# Substitutions in a minibinder against an HNH endonuclease

The starting design was a 65-residue helical minibinder, modeled against a largely helical surface of an HNH endonuclease.

Target sequence: METDDPDDPVDLDAFVAENLDRYAETQGVLPERLGEFGERYRSQGHLTREQLYEIAYESSTRSAYHVRKNPERRCREVTRNARVVDGDFSTIHLITGLAGFKTPTASCVVAALDGDSHAVVDTRVWASLERLGYLDGRKESFDADDYVTMIEPIREIAAETGRRAVDVGYALFAHDAHVREGTLH

Starting binder: MSAFERAAERAIEALRAGDHDRYWEIVDRYARDVVRASGSDDEEEIMEHALRLDKYVREYVRSRQ

Backbone model:
């Protein structure tokens, strides 16, 4: 039992629903874009450098700038292998071998491929998980182990609420954005 | 017409054509020229100008579909 008020349990169904509404109102087209990228990825069996640039652009435009440094063959090889690698750590770590792909940006690739099991993660998602009591402390930089740390409670919430992991991630992101915005007036 | 507007028009054409090599050549040349005109060769400034143009062009193309 975890809540913003320690005496009241969090209604996870309501939490996810409310924050997905907030996400839809403020975050533009990312879920539709990730869906499109995922269809392309599954159909092709890999992603091209320009497709990886487009995914990284939705996560961090500064990271996306560096995607151009990767040889085309490496982009296709890494994304082809990411489909068949076993284990969350290994999958994320493999993708971070590409320039421009730190863990948050790499999470966009796996979330596009399989939104039932993966989510887009970053500092906001971490902060919301901390507020809900799943995690302790703050982090500003993430490695592949940190992805594993975040995705485990995300999958638990997804299972409990009947949602996809990717949608729980969007809700957590929107929750942090809402909490921070609310303290400004 | 400004240097930004000229570069943007050419970049829009390249992006719509799927000519990504030409697209990035246009964007990078613009960014380097702007930063050099201010007396700098700072790679961070070049990146900032390239990203500003890239954002404008991609948003323009997306909004017109």
């Amino acid at each position: 039992m975890e809540t913003d008020d320690p005496d009241d349990p969090v209604d996870l169904d309501a939490f996810v629903a409310e924050n997905l509404d907030r996400y839809a109102e403020t975050q533009g087209v990312l879920p539709e874009r990730l869906g499109e990228f995922g269809e392309r990825y599954r159909s092709q069996g890999h992603l091209t450098r320009e497709q990886l640039y487009e995914i990284a652009y939705e996560s961090s435009t500064r990271s996306a700038y560096h995607v151009r440094k990767n040889p085309e063959r490496r982009c296709r090889e890494v994304t082809r292998n990411a489909r068949v690698v076993d284990g969350d750590f290994s999958t994320i770590h493999l993708i971070t071998g590409l320039a421009g792909f730190k863990t948050p940006t790499a999470s966009c690739v796996v979330a596009a491929l399989d939104g039932d099991s993966h989510a887009v993660v970053d500092t906001r998602v971490w902060a919301s998980l901390e507020r809900l009591g799943y995690l302790d402390g703050r982090k500003e930089s993430f490695d592949a182990d940190d992805y594993v740390t975040m995705i485990e409670p995300i999958r638990e919430i997804a299972a409990e609420t009947g949602r996809r992991a990717v949608d729980v991630g969007y809700a957590l992101f929107a929750h942090d954005a809402h909490v921070r915005e609310g303290t400004l007036h | 017409m400004s240097a930004f507007e000229r570069a943007a028009e050419r970049a829009i054409e390249a992006l719509r054509a799927g000519d990504h090599d030409r697209y990035w050549e246009i964007v990078d040349r613009y960014a380097r020229d702007v930063v050099r005109a201010s007396g700098s060769d700072d790679e961070e400034e070049i990146m900032e100008h390239a990203l500003r143009l890239d954002k404008y062009v991609r948003e323009y193309v997306r909004s017109r579909q």

The binder's second helix set H20, W24 and D28 against target E50, Y53 and R68. Its third helix laid M47 and L51 on the patch around target R62 and Y65, with polar contacts from binder E44, D54, R58 and R62 on either side. All structures here were computed, so every effect on binding is a prediction rather than a measurement.

Each design was compared with the parent sequence, meaning the best one up to that point. Substitutions always refer to the binder.

## D54L + K55Q

In the third helix, binder D54 hydrogen-bonded to target Y53, while binder K55 grazed target Y57. The pair was predicted to weaken binding, and the model could not place the binder reliably. Leucine cannot make the aspartate's hydrogen bond, a plausible cost, although K55Q may have contributed.

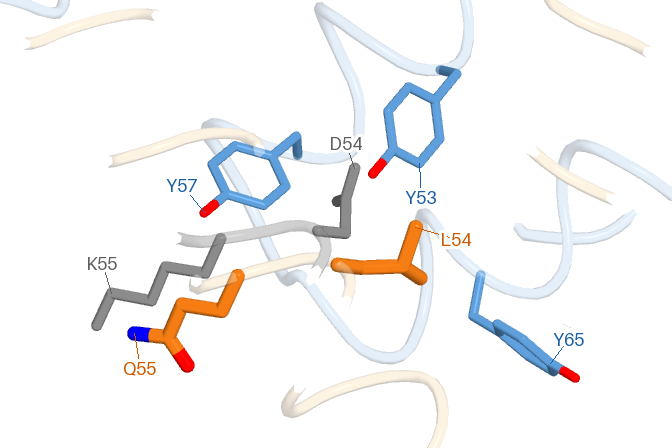
D54L + K55Q near target Y53, Y57 and Y65, with old side chains in gray, new ones in orange and target residues in blue. Dashes in these pictures mark polar contacts in a single prediction; the description keeps to bonds found in a majority of the models.

## H20Y + K55H

Binder H20, in the second helix, rested against target E50, and binder K55 lay at the edge of target Y57. This design ranked about level with the parent sequence. The tyrosine kept the E50 contact and the histidine hydrogen-bonded to Y57, without any net benefit.

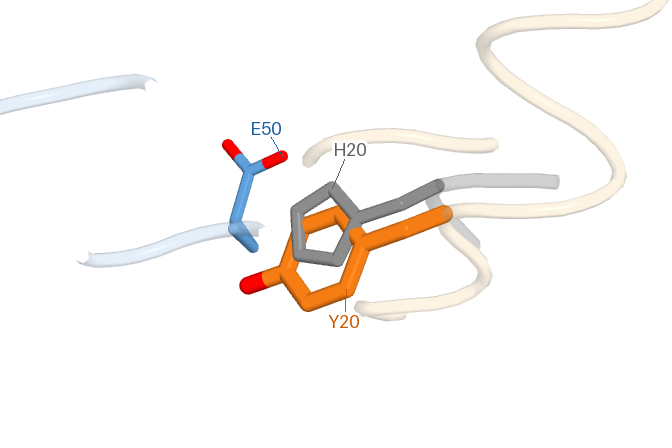
H20Y beside target E50.

## D28P + E44Q

Both original residues formed salt bridges, binder D28 with target R68 and binder E44 with target R62. Replacing them was predicted to be harmless, though no improvement. The proline leaned on R68 and the glutamine only brushed R62. Elsewhere, binder D21 paired with target R49, and binder W24 and A50 met target Y65, which may have offset the losses.

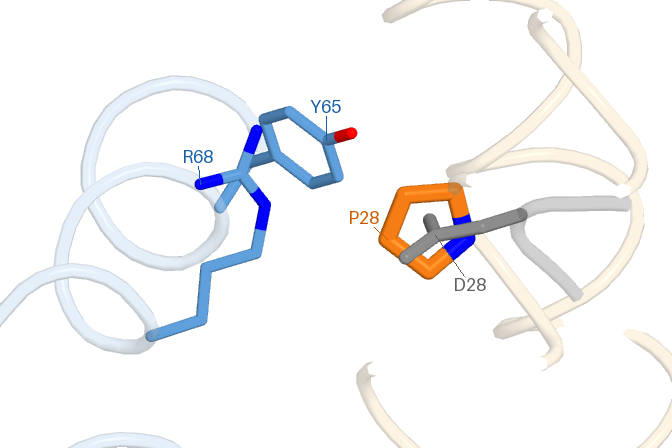
D28P with target Y65 and R68.

## E48T + R58Q

Binder E48 had marginal contact with target R62, whereas binder R58 formed a salt bridge with target E50 and lay across target Y53 and Y57. The calculation disfavored this design and gave no dependable placement. Losing the arginine's contacts was a possible cause, but the two substitutions were not separated.

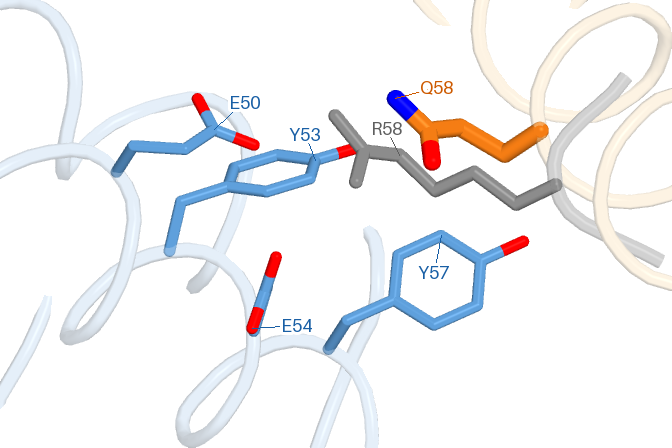
R58Q among target E50, Y53, E54 and Y57.

## E44L + A50M

Binder E44 paired with target R62, and the small binder A50 just reached target Y65. Together these substitutions were predicted to be harmful, leaving the binding mode uncertain. Since an earlier design had tolerated losing the E44 charge, the trouble may have been crowding by methionine or a greasy leucine in a polar spot.

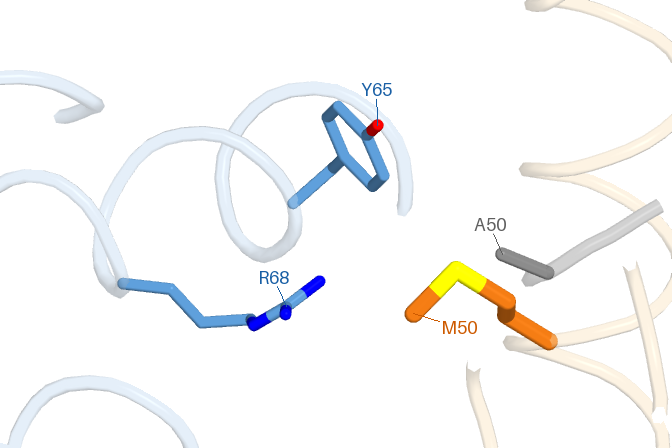
A50M near target Y65 and R68.

## M47L + L51Q

Binder M47 and L51 both covered target R62 and Y65, and L51 also reached target T61. The design ranked lower, with no trustworthy model of the complex. A polar glutamine probably suited this patch of ring and side-chain carbons poorly, and the shorter leucine at 47 may also have fitted less well.

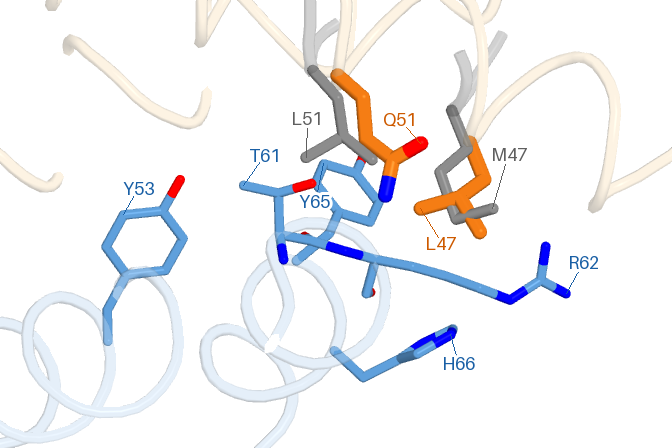
M47L + L51Q facing target Y53, T61, R62, Y65 and H66.

## H20Y

Binder H20, which touched target E50, was now changed alone. The calculation had no clear preference between histidine and tyrosine. The larger ring found no partner beyond E50. Binder D21 gained a salt bridge with target R49 while binder R62 lost one with target E58, perhaps an even trade.

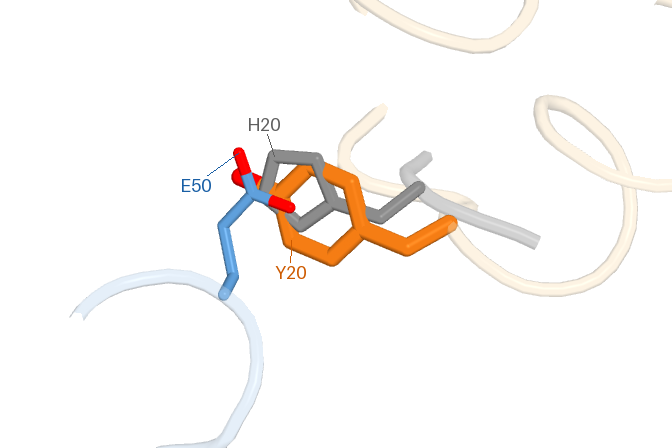
H20Y next to target E50.

## H20N + R58K

Binder H20 and R58 both contacted target E50, with the arginine also spanning target Y53 and Y57. These substitutions were predicted to weaken binding, and no convincing arrangement emerged. Lysine kept the charge, so either the arginine's flat, far-reaching tip or the ring at position 20 may have mattered.

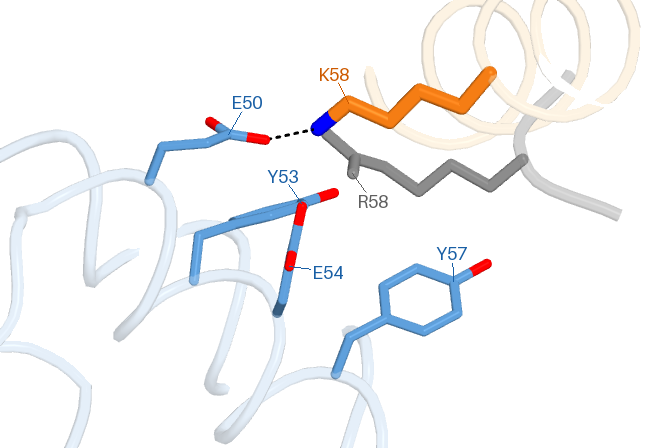
R58K with target E50, Y53, E54 and Y57.

## L51G + E59M

Binder L51 sat against target T61, R62 and Y65, while binder E59 skimmed target Y57. This design was disfavored, and its position on the target was unresolved. Glycine removes the side chain and tends to destabilize helices. Alongside the L51Q design, this suggested a need for hydrophobic bulk at 51, although neither substitution was tested alone.

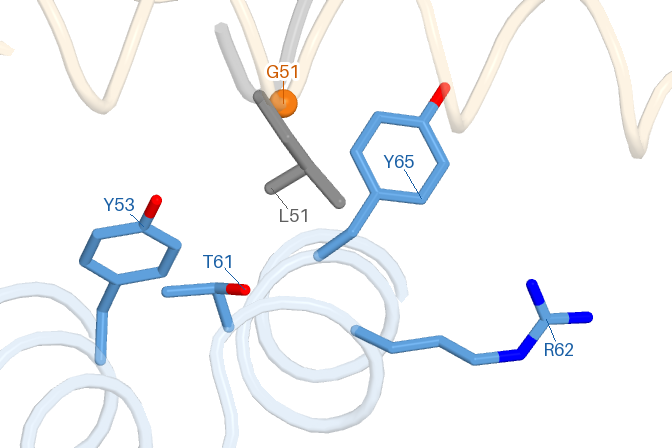
L51G opposite target Y53, T61, R62 and Y65.

## D54E + R58Y

Binder D54 hydrogen-bonded to target Y53, and one turn along, binder R58 contacted target E50, Y53 and Y57. The combination was predicted to strengthen binding greatly and became the parent sequence.

The glutamate kept the Y53 hydrogen bond and added a salt bridge with target R68, probably because it is one carbon longer than aspartate. The tyrosine gave up the E50 salt bridge but stayed against both target rings. Binder Y23 also gained a hydrogen bond and ring contact with target Y53, and binder D21 paired with target R49. The gain could not be assigned to either substitution alone.

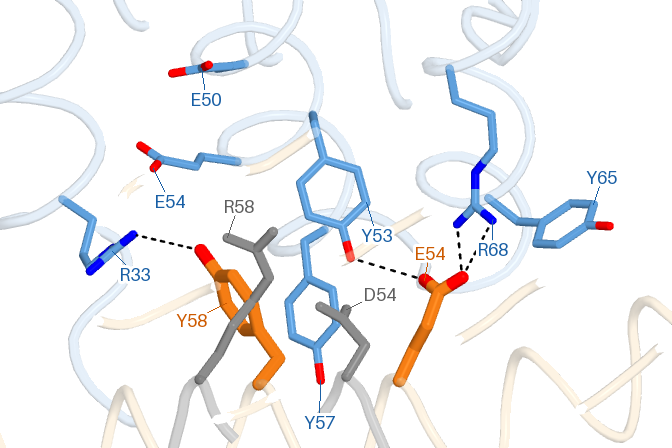
D54E + R58Y with target R33, E50, Y53, E54, Y57, Y65 and R68.

## H20Y

In the new parent sequence, binder H20 touched target Y53 as well as E50. This time the substitution was predicted to be helpful, and it was carried forward. The tyrosine held both contacts and hydrogen-bonded to target E54. The changes at binder positions 54 and 58 had apparently shifted the fit enough to give its hydroxyl a partner.

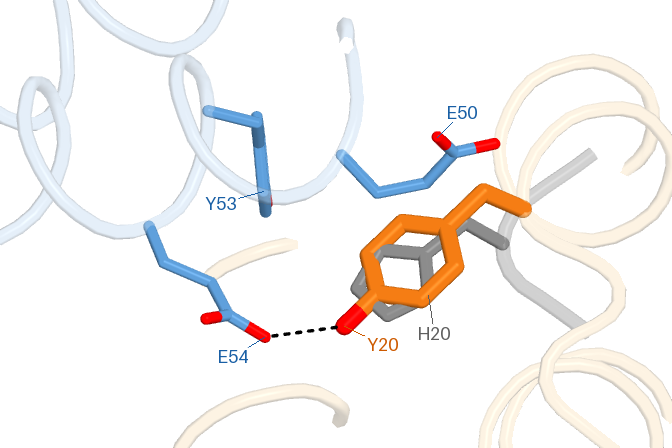
H20Y among target E50, Y53 and E54.

## D28S + E54K

Binder D28 and E54 each formed a salt bridge with target R68, and E54 also hydrogen-bonded to target Y53. The design ranked far lower and could not be positioned with any certainty. It removed both acidic partners of R68 and put a positive charge in place of one, so repulsion was a likely contributor.

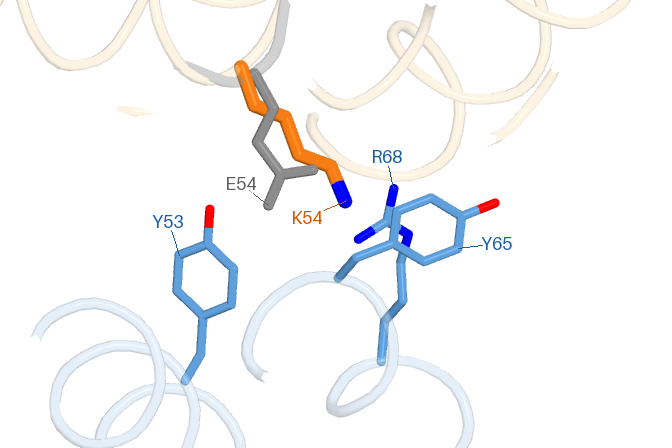
E54K laid onto the parent sequence's pose, near target Y53, Y65 and R68.

## R32E + Y58R

Binder R32, in the second helix, made no consistent contact with the target, while binder Y58 lay on target Y53 and Y57. The calculation favored this pair, which joined the parent sequence.

Binder E32 also stayed clear of the target. The restored arginine kept the Y57 contact and now formed a salt bridge with target E54, despite lying near the positive target R33. Binder D28 gained a salt bridge with target K69, while binder L51 lost touch with target Y65. The new charge pairs may explain the gain, but an indirect effect of R32E could not be excluded.

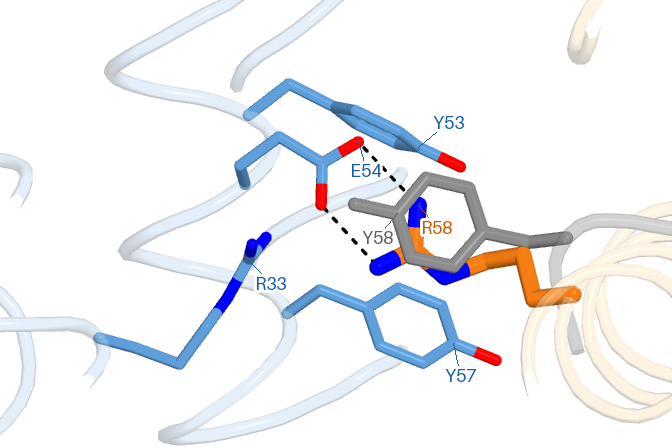
Y58R with target R33, Y53, E54 and Y57.

## I46V + R58M

Binder I46 scarcely reached target Y65, and binder R58 engaged target E54 and Y57. Changing both was predicted to be harmful. The valine remained peripheral, and the methionine lay against target Y53 and Y57 without a salt bridge. That loss may have been the cost, even though binder R62 picked up target E54, but I46V was not tested separately.

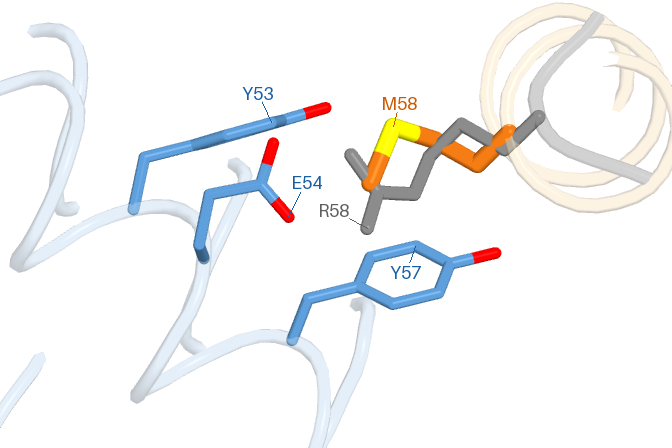
R58M beside target Y53, E54 and Y57.

## W24D

Binder W24, in the second helix, spread across target R49, E50, Y53 and R68. This single substitution was predicted to weaken binding sharply. The aspartate formed salt bridges with both arginines, yet the broad ring contact vanished, and binder Y20 lost its hold on target Y53 and E54. Exposed charge pairs apparently could not replace the surface that tryptophan buried.

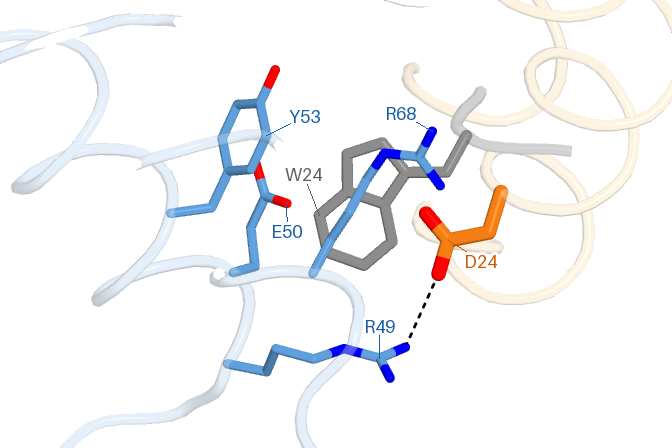
W24D among target R49, E50, Y53 and R68.

## D33E + R62L

Binder D33 had no lasting partner on the target, while binder R62, near the end of the third helix, paired with target E58. The design ranked about the same, so the parent sequence was kept. Neither new residue made a persistent contact, suggesting that this outlying salt bridge contributed little.

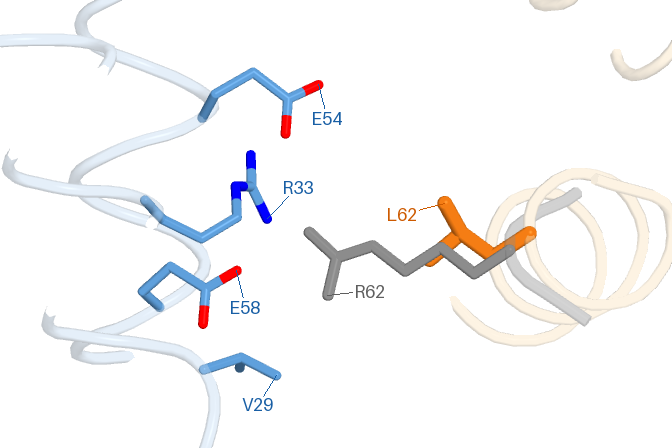
R62L near target V29, R33, E54 and E58.

## The final design

The best design carried H20Y + R32E + D54E, with position 58 back at its original arginine. It ranked far above the start, and its interface was modeled with confidence.

Final binder: MSAFERAAERAIEALRAGDYDRYWEIVDRYAEDVVRASGSDDEEEIMEHALRLEKYVREYVRSRQ

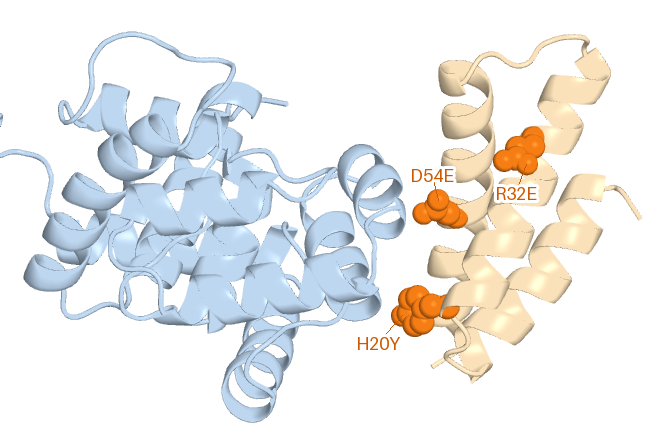
The whole final complex, with the target in pale blue, the binder in pale orange and side chains that differ from the start as orange spheres.

## What this target wants from a binder

The predictions favored aromatic residues gathered around target Y53. Binder W24 had the clearest support, with Y23 hydrogen-bonding to that tyrosine and Y20 reaching target E54. Tyrosine at 20 helped only after the third helix had changed, so its value depended on context.

They also favored acids facing the target's basic residues. Glutamate at binder 54 linked target Y53 and R68, while binder D21 met target R49 and binder D28 met target R68 and K69. At binder 58, arginine against target E54 and Y57 was preferred, and tyrosine was workable. Hydrophobic M47 and L51 and a small A50 appeared to suit target T61, R62 and Y65, though that evidence came from paired substitutions. The salt bridges from binder 44 and 62 looked dispensable.

The calculations argued most directly against trading binder W24 for an acid. Less cleanly, they disfavored lysine or leucine at 54, glutamine or glycine at 51, methionine at 50, and glutamine, lysine or methionine at 58.